# Editing a minibinder against a putative bacterial acetyltransferase

The target is a putative acetyltransferase from bacteria.

Target sequence: MHYREACLNDLPVLLALEQYIIETERPLDPLLKSEGARYYDLEALITHTDSVVMVAEENDEIIATGYAKICQSEPWYAHDYHTYLGFMYVAEQYRGQGLNQDMMTILKDWSQNKGIHHLYLEVYTDKAHAIRAYEKAGFTPHVLEMRLNLDD

Starting binder: MTKEEIKQKAKEILGADDLDLDNMTIILLPPFERDGKRKHVVYAEYKYKGKTKEDSIIFIIDDDDDNN

Modelled complex:
């Protein structure tokens, strides 16, 4: 297993993985567009100095992903900046081998090396296994977003 | 769907008669469920005949088991 920063040559494969994630999450999110949904500006995340896209490789195949991006925090928080984590993916055949925990450790270290000690992520409430993994990595629930569609 | 059927689908989406289908690389991502059907995200690398520049396309196909 080899962890490295993504480069622009990875972009087509990463875009395919993004689409795969969107499709696996679609049953959890009735608000997603049926076509053309995009989650990330992957080119910007790869190229900007305030972000990084990390990948894990095995046999020249990307099997895990994650990004970190430095964001300006809301003005009422004591910290001016935080790191947002996203694109947390592990290929099914490699799950249960600690790749998610390794990736989170790498992204935590990246954030700490940037001097940013507050990390945030979002996870669907129905993803109990993912929530447990994030809690094991030291995350705690912070704010719950509620929604209502008046046409329901 | 066979590899040849996937390559033909890519040709249809691109709308191009001059694709080098013999040298097209196909990567099929794991299946997912949508609308009661198993589907795959496909990543394909291709070039045009007589050209050296490679490009890529991403599309979704139905699983062969769902299309029988």
């Amino acid at each position: 297993m080899h962890y490295r920063e993504a480069c622009l040559n990875d972009l087509p494969v990463l875009l395919a993985l993004e689409q795969y994630i969107i499709e696996t999450e679609r049953p959890l999110d009735p608000l997603l567009k049926s076509e053309g949904a995009r989650y990330y500006d992957l080119e910007a995340l790869i190229t900007h100095t305030d972000s990084v896209v990390m990948v894990a490789e095995e046999n020249d195949e990307i099997i895990a992903t994650g990004y970190a991006k430095i964001c300006q925090s809301e003005p009422w928080y004591a910290h001016d900046y935080h790191t947002y984590l996203g694109f947390m993916y592990v290929a099914e055949q490699y799950r249960g081998q600690g790749l998610n925990q390794d990736m989170m450790t790498i992204l935590k270290d990246w954030s700490q090396n940037k001097g940013i000690h507050h990390l945030y992520l979002e996870v669907y409430t129905d993803k109990a296994h993912a929530i447990r993994a994030y809690e094991k990595a030291g995350f705690t629930p912070h704010v719950l977003e509620m929604r209502l569609n008046l046409d329901d | 769907m066979t590899k040849e059927e996937i390559k033909q689908k890519a040709k249809e989406i691109l709308g191009a008669d001059d694709l080098d289908l013999d040298n097209m690389t196909i990567i099929l991502l794991p299946p997912f469920e949508r609308d009661g059907k198993r589907k795959h995200v496909v990543y394909a690398e291709y070039k045009y005949k007589g050209k050296t520049k490679e490009d890529s396309i991403i599309f979704i196909i139905d699983d062969d088991d769902d299309n029988n």

All structures and binding outcomes here come from computation, and none has been measured.

## Round 1: Ser56→Ile

Binder Ser56, on strand 4, rests against target Pro12. With Ile tried here, predicted binding drops. The model cannot place the variant reliably, so there are no contacts to explain why. The starting design remains the current lead.

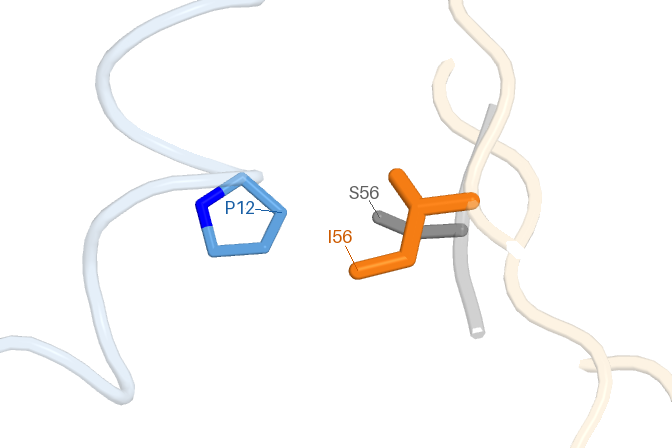
Ser56→Ile beside target Pro12, with the old side chain gray, the new one orange and target residues blue. These views use one predicted model apiece and draw its polar contacts as dashes; a bond that most other predictions lack is treated as absent in the text.

## Round 2: Pro31→Ala

Pro31 sits in a binder loop and only grazes target Tyr20. Against the target, Ala makes for an essentially unchanged binder in the prediction. It grazes Tyr20 too, which suggests the proline ring adds little. Pro31 stays.

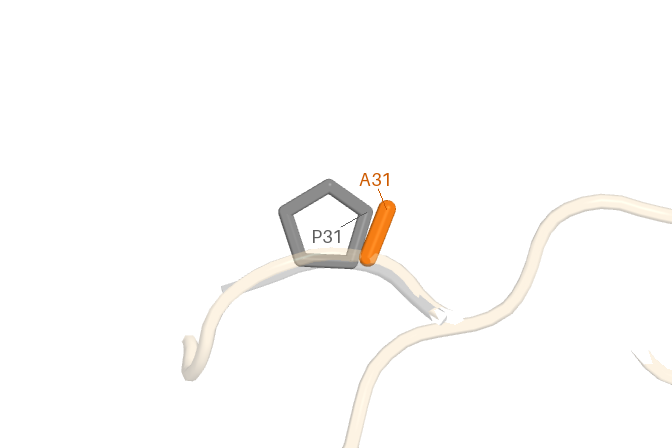
Pro31→Ala, with no target residue near enough to draw.

## Round 3: Phe32→Met

Phe32, on binder strand 2, lies against target Glu23. Swapping it for Met weakens predicted binding, and the edit is dropped. No dependable pose emerges, but a flexible chain may be a poor substitute for a flat, rigid ring.

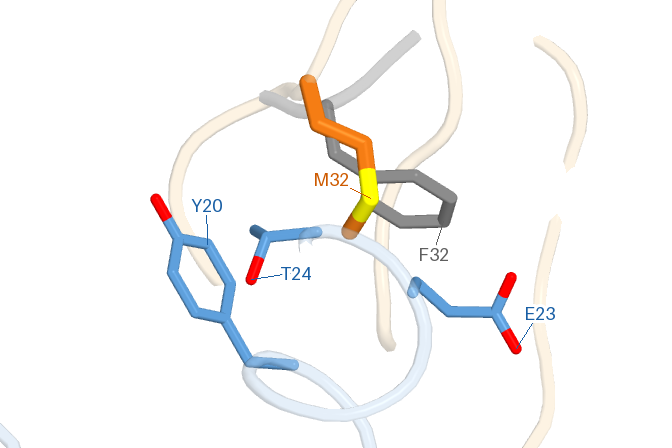
Phe32→Met with target Tyr20, Glu23 and Thr24.

## Round 4: Phe32→Tyr

This edit adds a hydroxyl to the same ring beside target Glu23. With Tyr, binding falls, per the model, and the pose is again uncertain. Since neither Met nor Tyr stands in for Phe32, the site may need both its shape and its nonpolar tip. Phe32 stays.

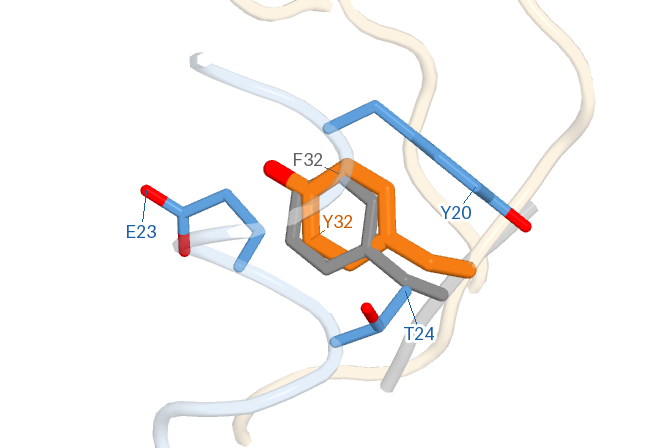
Phe32→Tyr with target Tyr20, Glu23 and Thr24.

## Round 5: Asp22→Glu

Asp22 is a binder loop residue with no consistent target contact. Glu makes for about the same binder, as modelled. It finds no steady partner either, as one might expect when the charge is kept and the chain only slightly lengthened. The edit is not kept.

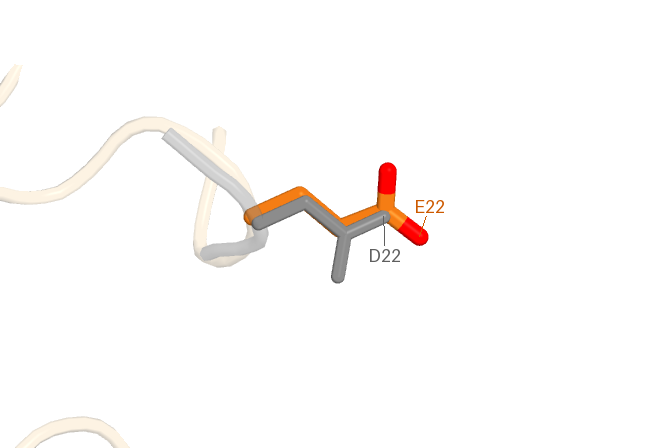
Asp22→Glu, with no target residue within drawing range.

## Round 6: Arg34→Gln

Binder Arg34, on strand 2, forms a salt bridge with target Glu23 and a hydrogen bond to the backbone of target Ser34. It also lies against target Arg26, despite their like charges. Gln weakens predicted binding and leaves the placement unresolved. Being shorter and neutral, it cannot form the salt bridge, which probably costs more than removing the repulsion gains. Arg34 stays.

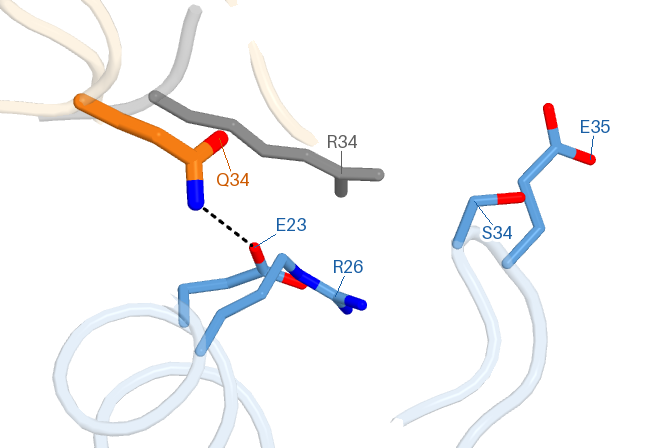
Arg34→Gln with target Glu23, Arg26, Ser34 and Glu35.

## Round 7: Tyr43→Ala

Tyr43, on binder strand 3, covers target Pro12 and Val13. With Ala tried here, binding rises, per the model, and this becomes the current lead.

Ala43 touches only Pro12, but its neighbors adjust. Binder Ile27 reaches target Val13, Glu45 meets Pro12, and Leu29 takes over target Tyr20 from binder Pro30. The large ring may have been keeping the binder from settling onto the target's helix.

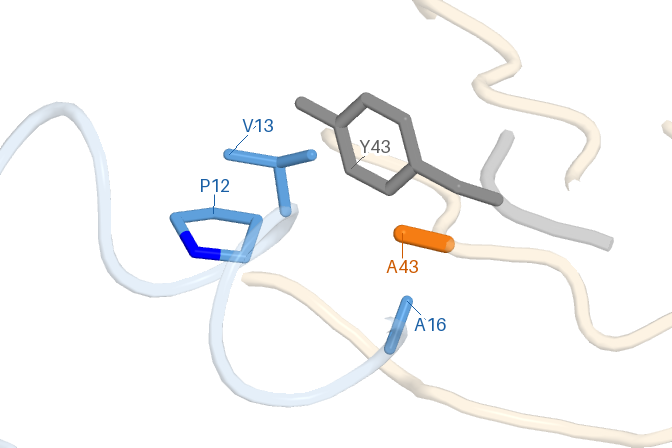
Tyr43→Ala with target Pro12, Val13 and Ala16.

## Round 8: Ala43→Leu

The new Ala43 contacts just target Pro12. Leu in its place makes for a better predicted binder and becomes the current lead.

Leu43 spans target Pro12 and Val13, and binder Pro30 returns to target Tyr20. Meanwhile, binder Ile27, Phe32 and Glu45 ease away from Val13, Tyr20 and Pro12, respectively. Leucine plausibly covers this nonpolar patch without the rigid bulk of a ring.

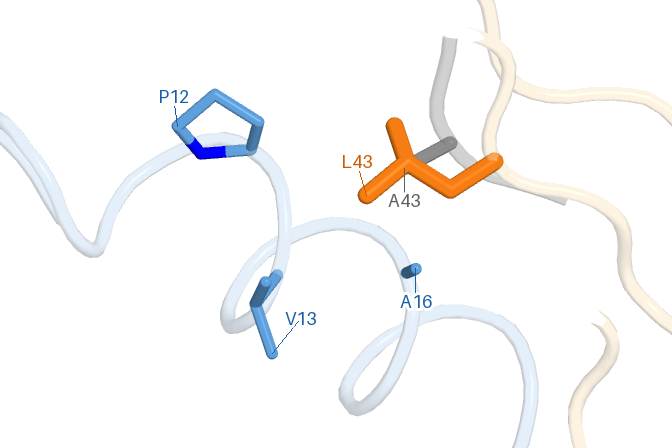
Ala43→Leu with target Pro12, Val13 and Ala16.

## Round 9: Leu29→Ser

Leu29, in a binder loop, nestles against target Ala16, Leu17 and Tyr20. Ser sharply weakens predicted binding, so Leu29 stays.

Ser29 keeps only Tyr20. Binder Val41 loses target Ala16 and Tyr20, and Arg34 loses its hydrogen bond to target Ser34. Binder Ile27 gains target Pro12 and Val13, and Pro30 gains Leu17, apparently without compensating. In this setting, the leucine seems to steady the wider interface.

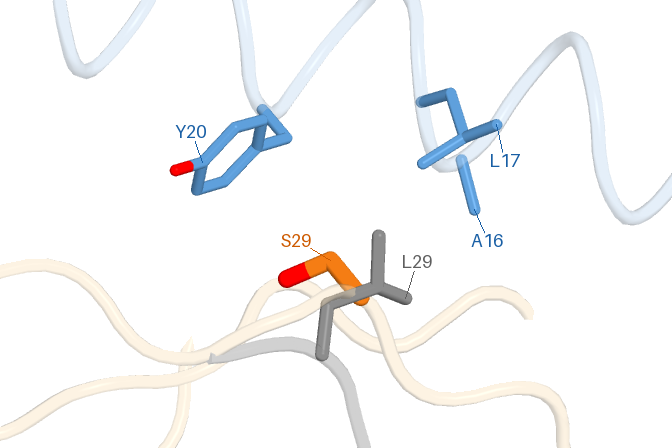
Leu29→Ser with target Ala16, Leu17 and Tyr20.

## Round 10: Ile27→Thr/Leu29→Val/Phe32→Met/Glu45→Arg

Binder Ile27 (strand 1) and Glu45 (strand 3) brush target Val13 and Pro12, respectively. Leu29 covers target Ala16, Leu17 and Tyr20, and Phe32 meets Glu23. With all four changed, modelled binding drops steeply, and none is kept. There is no trustworthy structure to inspect. Phe32→Met was unfavorable alone, but the loss cannot be assigned to any one edit.

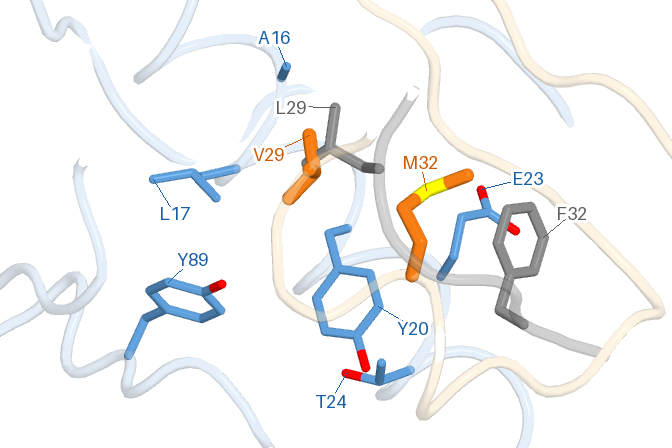
Leu29→Val/Phe32→Met with target Ala16, Leu17, Tyr20, Glu23, Thr24 and Tyr89.

## Round 11: Ser56→Ile

Ser56 still touches target Pro12, now in a binder carrying Leu43. Here Ile makes for a worse predicted binder and is set aside. Ile56 reaches only Pro12, as serine did, while binder Leu29 slips off target Tyr20. The added bulk may nudge the binder without earning new packing.

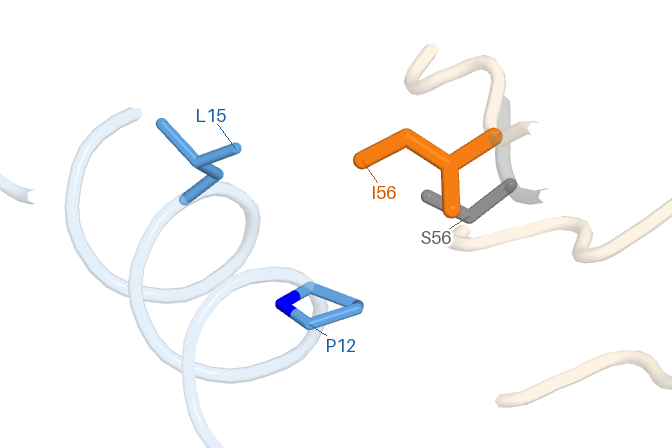
Ser56→Ile with target Pro12 and Leu15.

## Round 12: Leu29→Lys

This edit puts a charge where binder Leu29 meets target Ala16, Leu17 and Tyr20. Lys greatly weakens predicted binding, and the model settles on no clear arrangement. Burying a charge against this largely nonpolar surface would likely be costly. The current lead is unchanged.

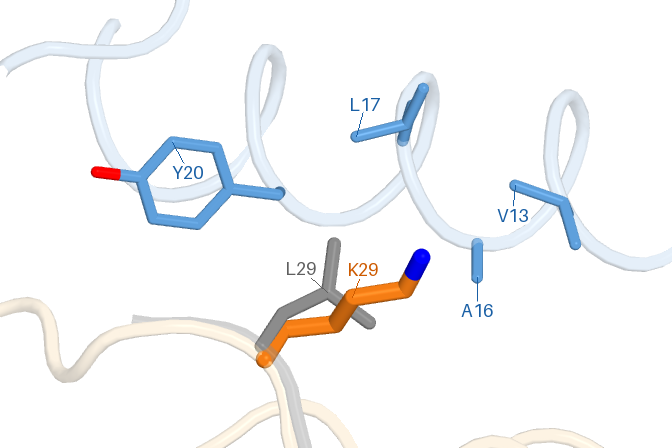
Leu29→Lys, overlaid on the earlier design's pose, with target Val13, Ala16, Leu17 and Tyr20.

## Round 13: Leu43→Phe

Binder Leu43 sits on target Pro12 and Val13. With Phe tried here, computed binding falls sharply, so Leu43 stays. Phe43 keeps both contacts and adds target Ala16, so lost contact is not the explanation. Together with the earlier tyrosine, this suggests that a ring fits poorly even when it touches more.

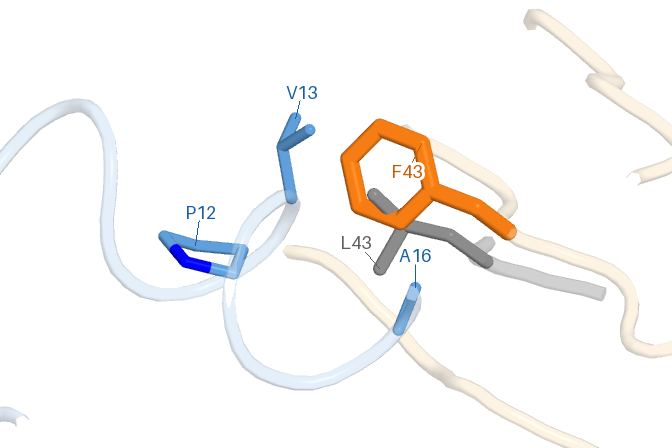
Leu43→Phe with target Pro12, Val13 and Ala16.

## Round 14: Pro31→Arg/Leu43→Ile/Ile58→Met/Ile60→Leu

Binder Pro31 skims target Tyr20, and Leu43 covers Pro12 and Val13. On strand 4, Ile58 meets target Leu15, Ala16 and Gln19, while Ile60 meets Glu23. The combination makes for a far worse predicted binder and is discarded. The pose is too uncertain to read, and none of these edits was tried alone, so the cause stays open.

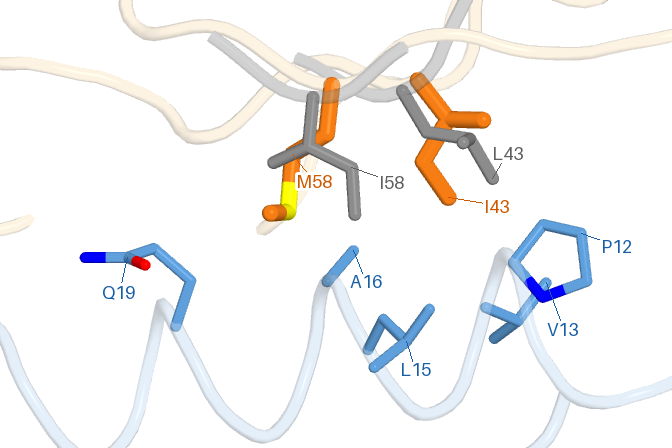
Leu43→Ile/Ile58→Met with target Pro12, Val13, Leu15, Ala16 and Gln19.

## Round 15: Ile60→Phe

Binder Ile60 leans on target Glu23. Phe leaves predicted binding about where it was. The ring keeps the Glu23 contact, although binder Leu29 loses target Tyr20. The position seems to have room for a larger nonpolar group without rewarding it. Ile60 stays.

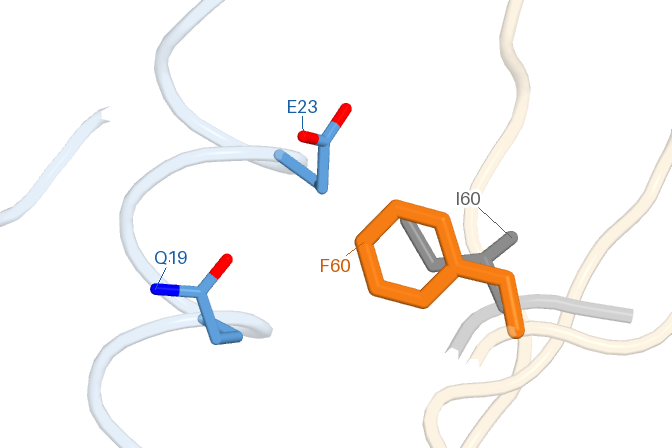
Ile60→Phe with target Gln19 and Glu23.

## Round 16: Leu43→Trp

Binder Leu43, over target Pro12 and Val13, is now replaced by the largest side chain. With Trp, binding drops steeply, per the model, and no credible pose is found. Crowding is the likely reason, since Tyr and Phe also fare worse than Leu here. The current lead keeps Leu43.

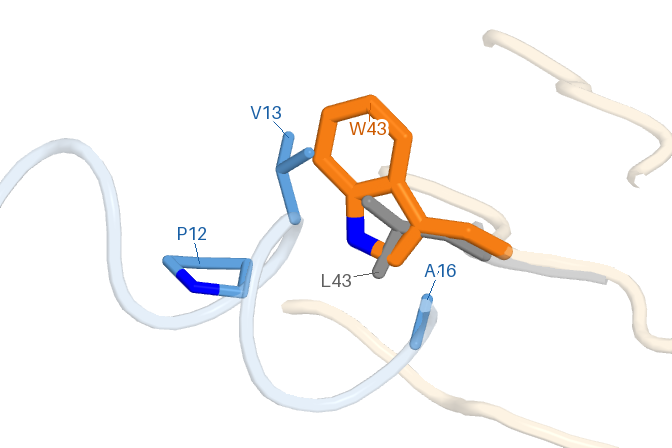
Leu43→Trp with target Pro12, Val13 and Ala16.

## Round 17: Ile58→Arg

Binder Ile58 lies across target Leu15, Ala16 and Gln19. Arg makes for a much worse predicted binder and is dropped. It still touches Leu15 and Ala16, but loses Gln19 and brings its positive charge close to target Arg38. Repulsion, along with placing a charge on a nonpolar patch, probably accounts for the loss.

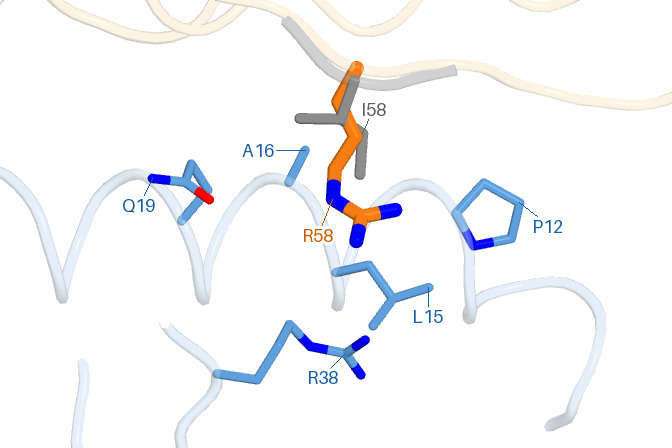
Ile58→Arg with target Pro12, Leu15, Ala16, Gln19 and Arg38.

## Round 18: Leu29→Ser/Leu43→Ala/Glu45→Gln/Ser56→Ile

Binder Leu29 covers target Ala16, Leu17 and Tyr20, and Leu43 covers Pro12 and Val13. Ser56 touches target Pro12, which Glu45 only brushes. Together, these edits strengthen predicted binding and give a new current lead.

Ser29 retains only target Tyr20 and Ala43 only Pro12, but Gln45 now rests on Pro12, and Ile56 spreads across target Leu11, Pro12 and Leu15. Binder Ile27 gains target Val13 and Phe32 gains Tyr20, while Ile58 gives up Ala16.

Ser29 and Ile56 each did worse alone, and Ala43 trailed Leu43. Perhaps smaller residues at 29 and 43 let the binder sit so that Ile56 finds a broader patch. No variant isolates that effect, or the part played by Gln45.

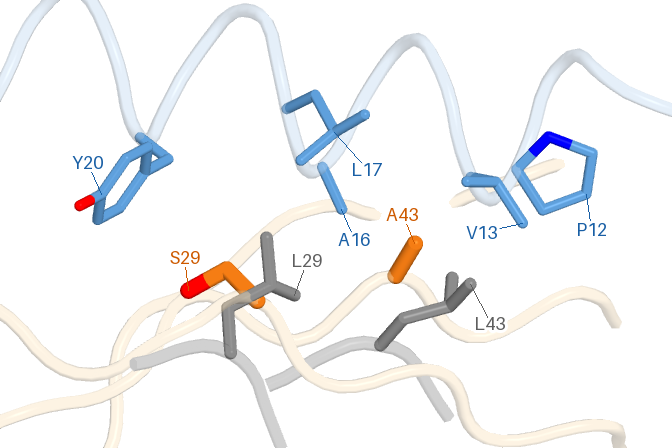
Leu29→Ser/Leu43→Ala with target Pro12, Val13, Ala16, Leu17 and Tyr20.

## What the predictions favor against this target

The round 18 design is the best overall, with a confidently modelled interface and far better predicted binding than the start. Its net edits are Leu29→Ser/Tyr43→Ala/Glu45→Gln/Ser56→Ile.

Final binder: MTKEEIKQKAKEILGADDLDLDNMTIILSPPFERDGKRKHVVAAQYKYKGKTKEDIIIFIIDDDDDNN

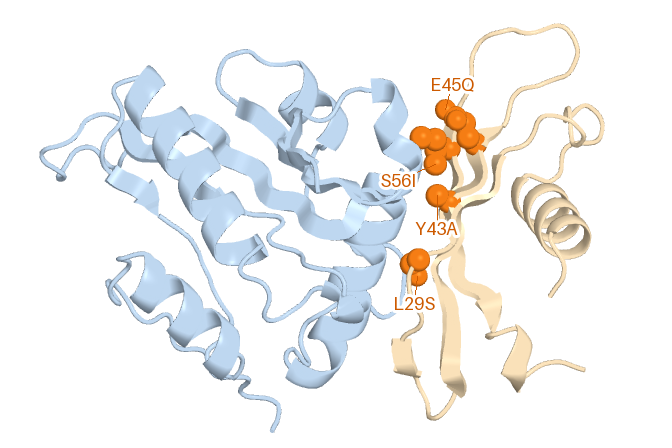
The final complex, with the target pale blue, the binder pale orange and side chains that differ from the start as orange spheres.

The predictions favor a binder sheet lying closely along the target's helical surface from Leu11 to Arg26. The nonpolar end, target Leu11, Pro12, Val13 and Leu15, takes aliphatic side chains from binder Ile27, Ala43, Ile56 and Ile58, with neutral Gln45 alongside. In the middle, binder Val41 covers target Ala16, Gln19 and Tyr20, and Ser29 and Pro30 also meet Tyr20.

At the polar end, the model favors Phe at binder position 32, against target Tyr20 and Glu23, and Arg at 34, pairing with Glu23 and the Ser34 backbone. Binder position 60 accepts Ile or Phe, and the edits tried singly at 22 and 31 matter little.

The choices to avoid are aromatic rings at binder position 43, positive charges at 29 or 58, Met or Tyr at 32, and Gln at 34. Positions 29, 43 and 56 are best chosen together. With Leu43, the predictions prefer Leu29 and Ser56, while Ser29 and Ile56 come out ahead only as a set with Ala43 and Gln45.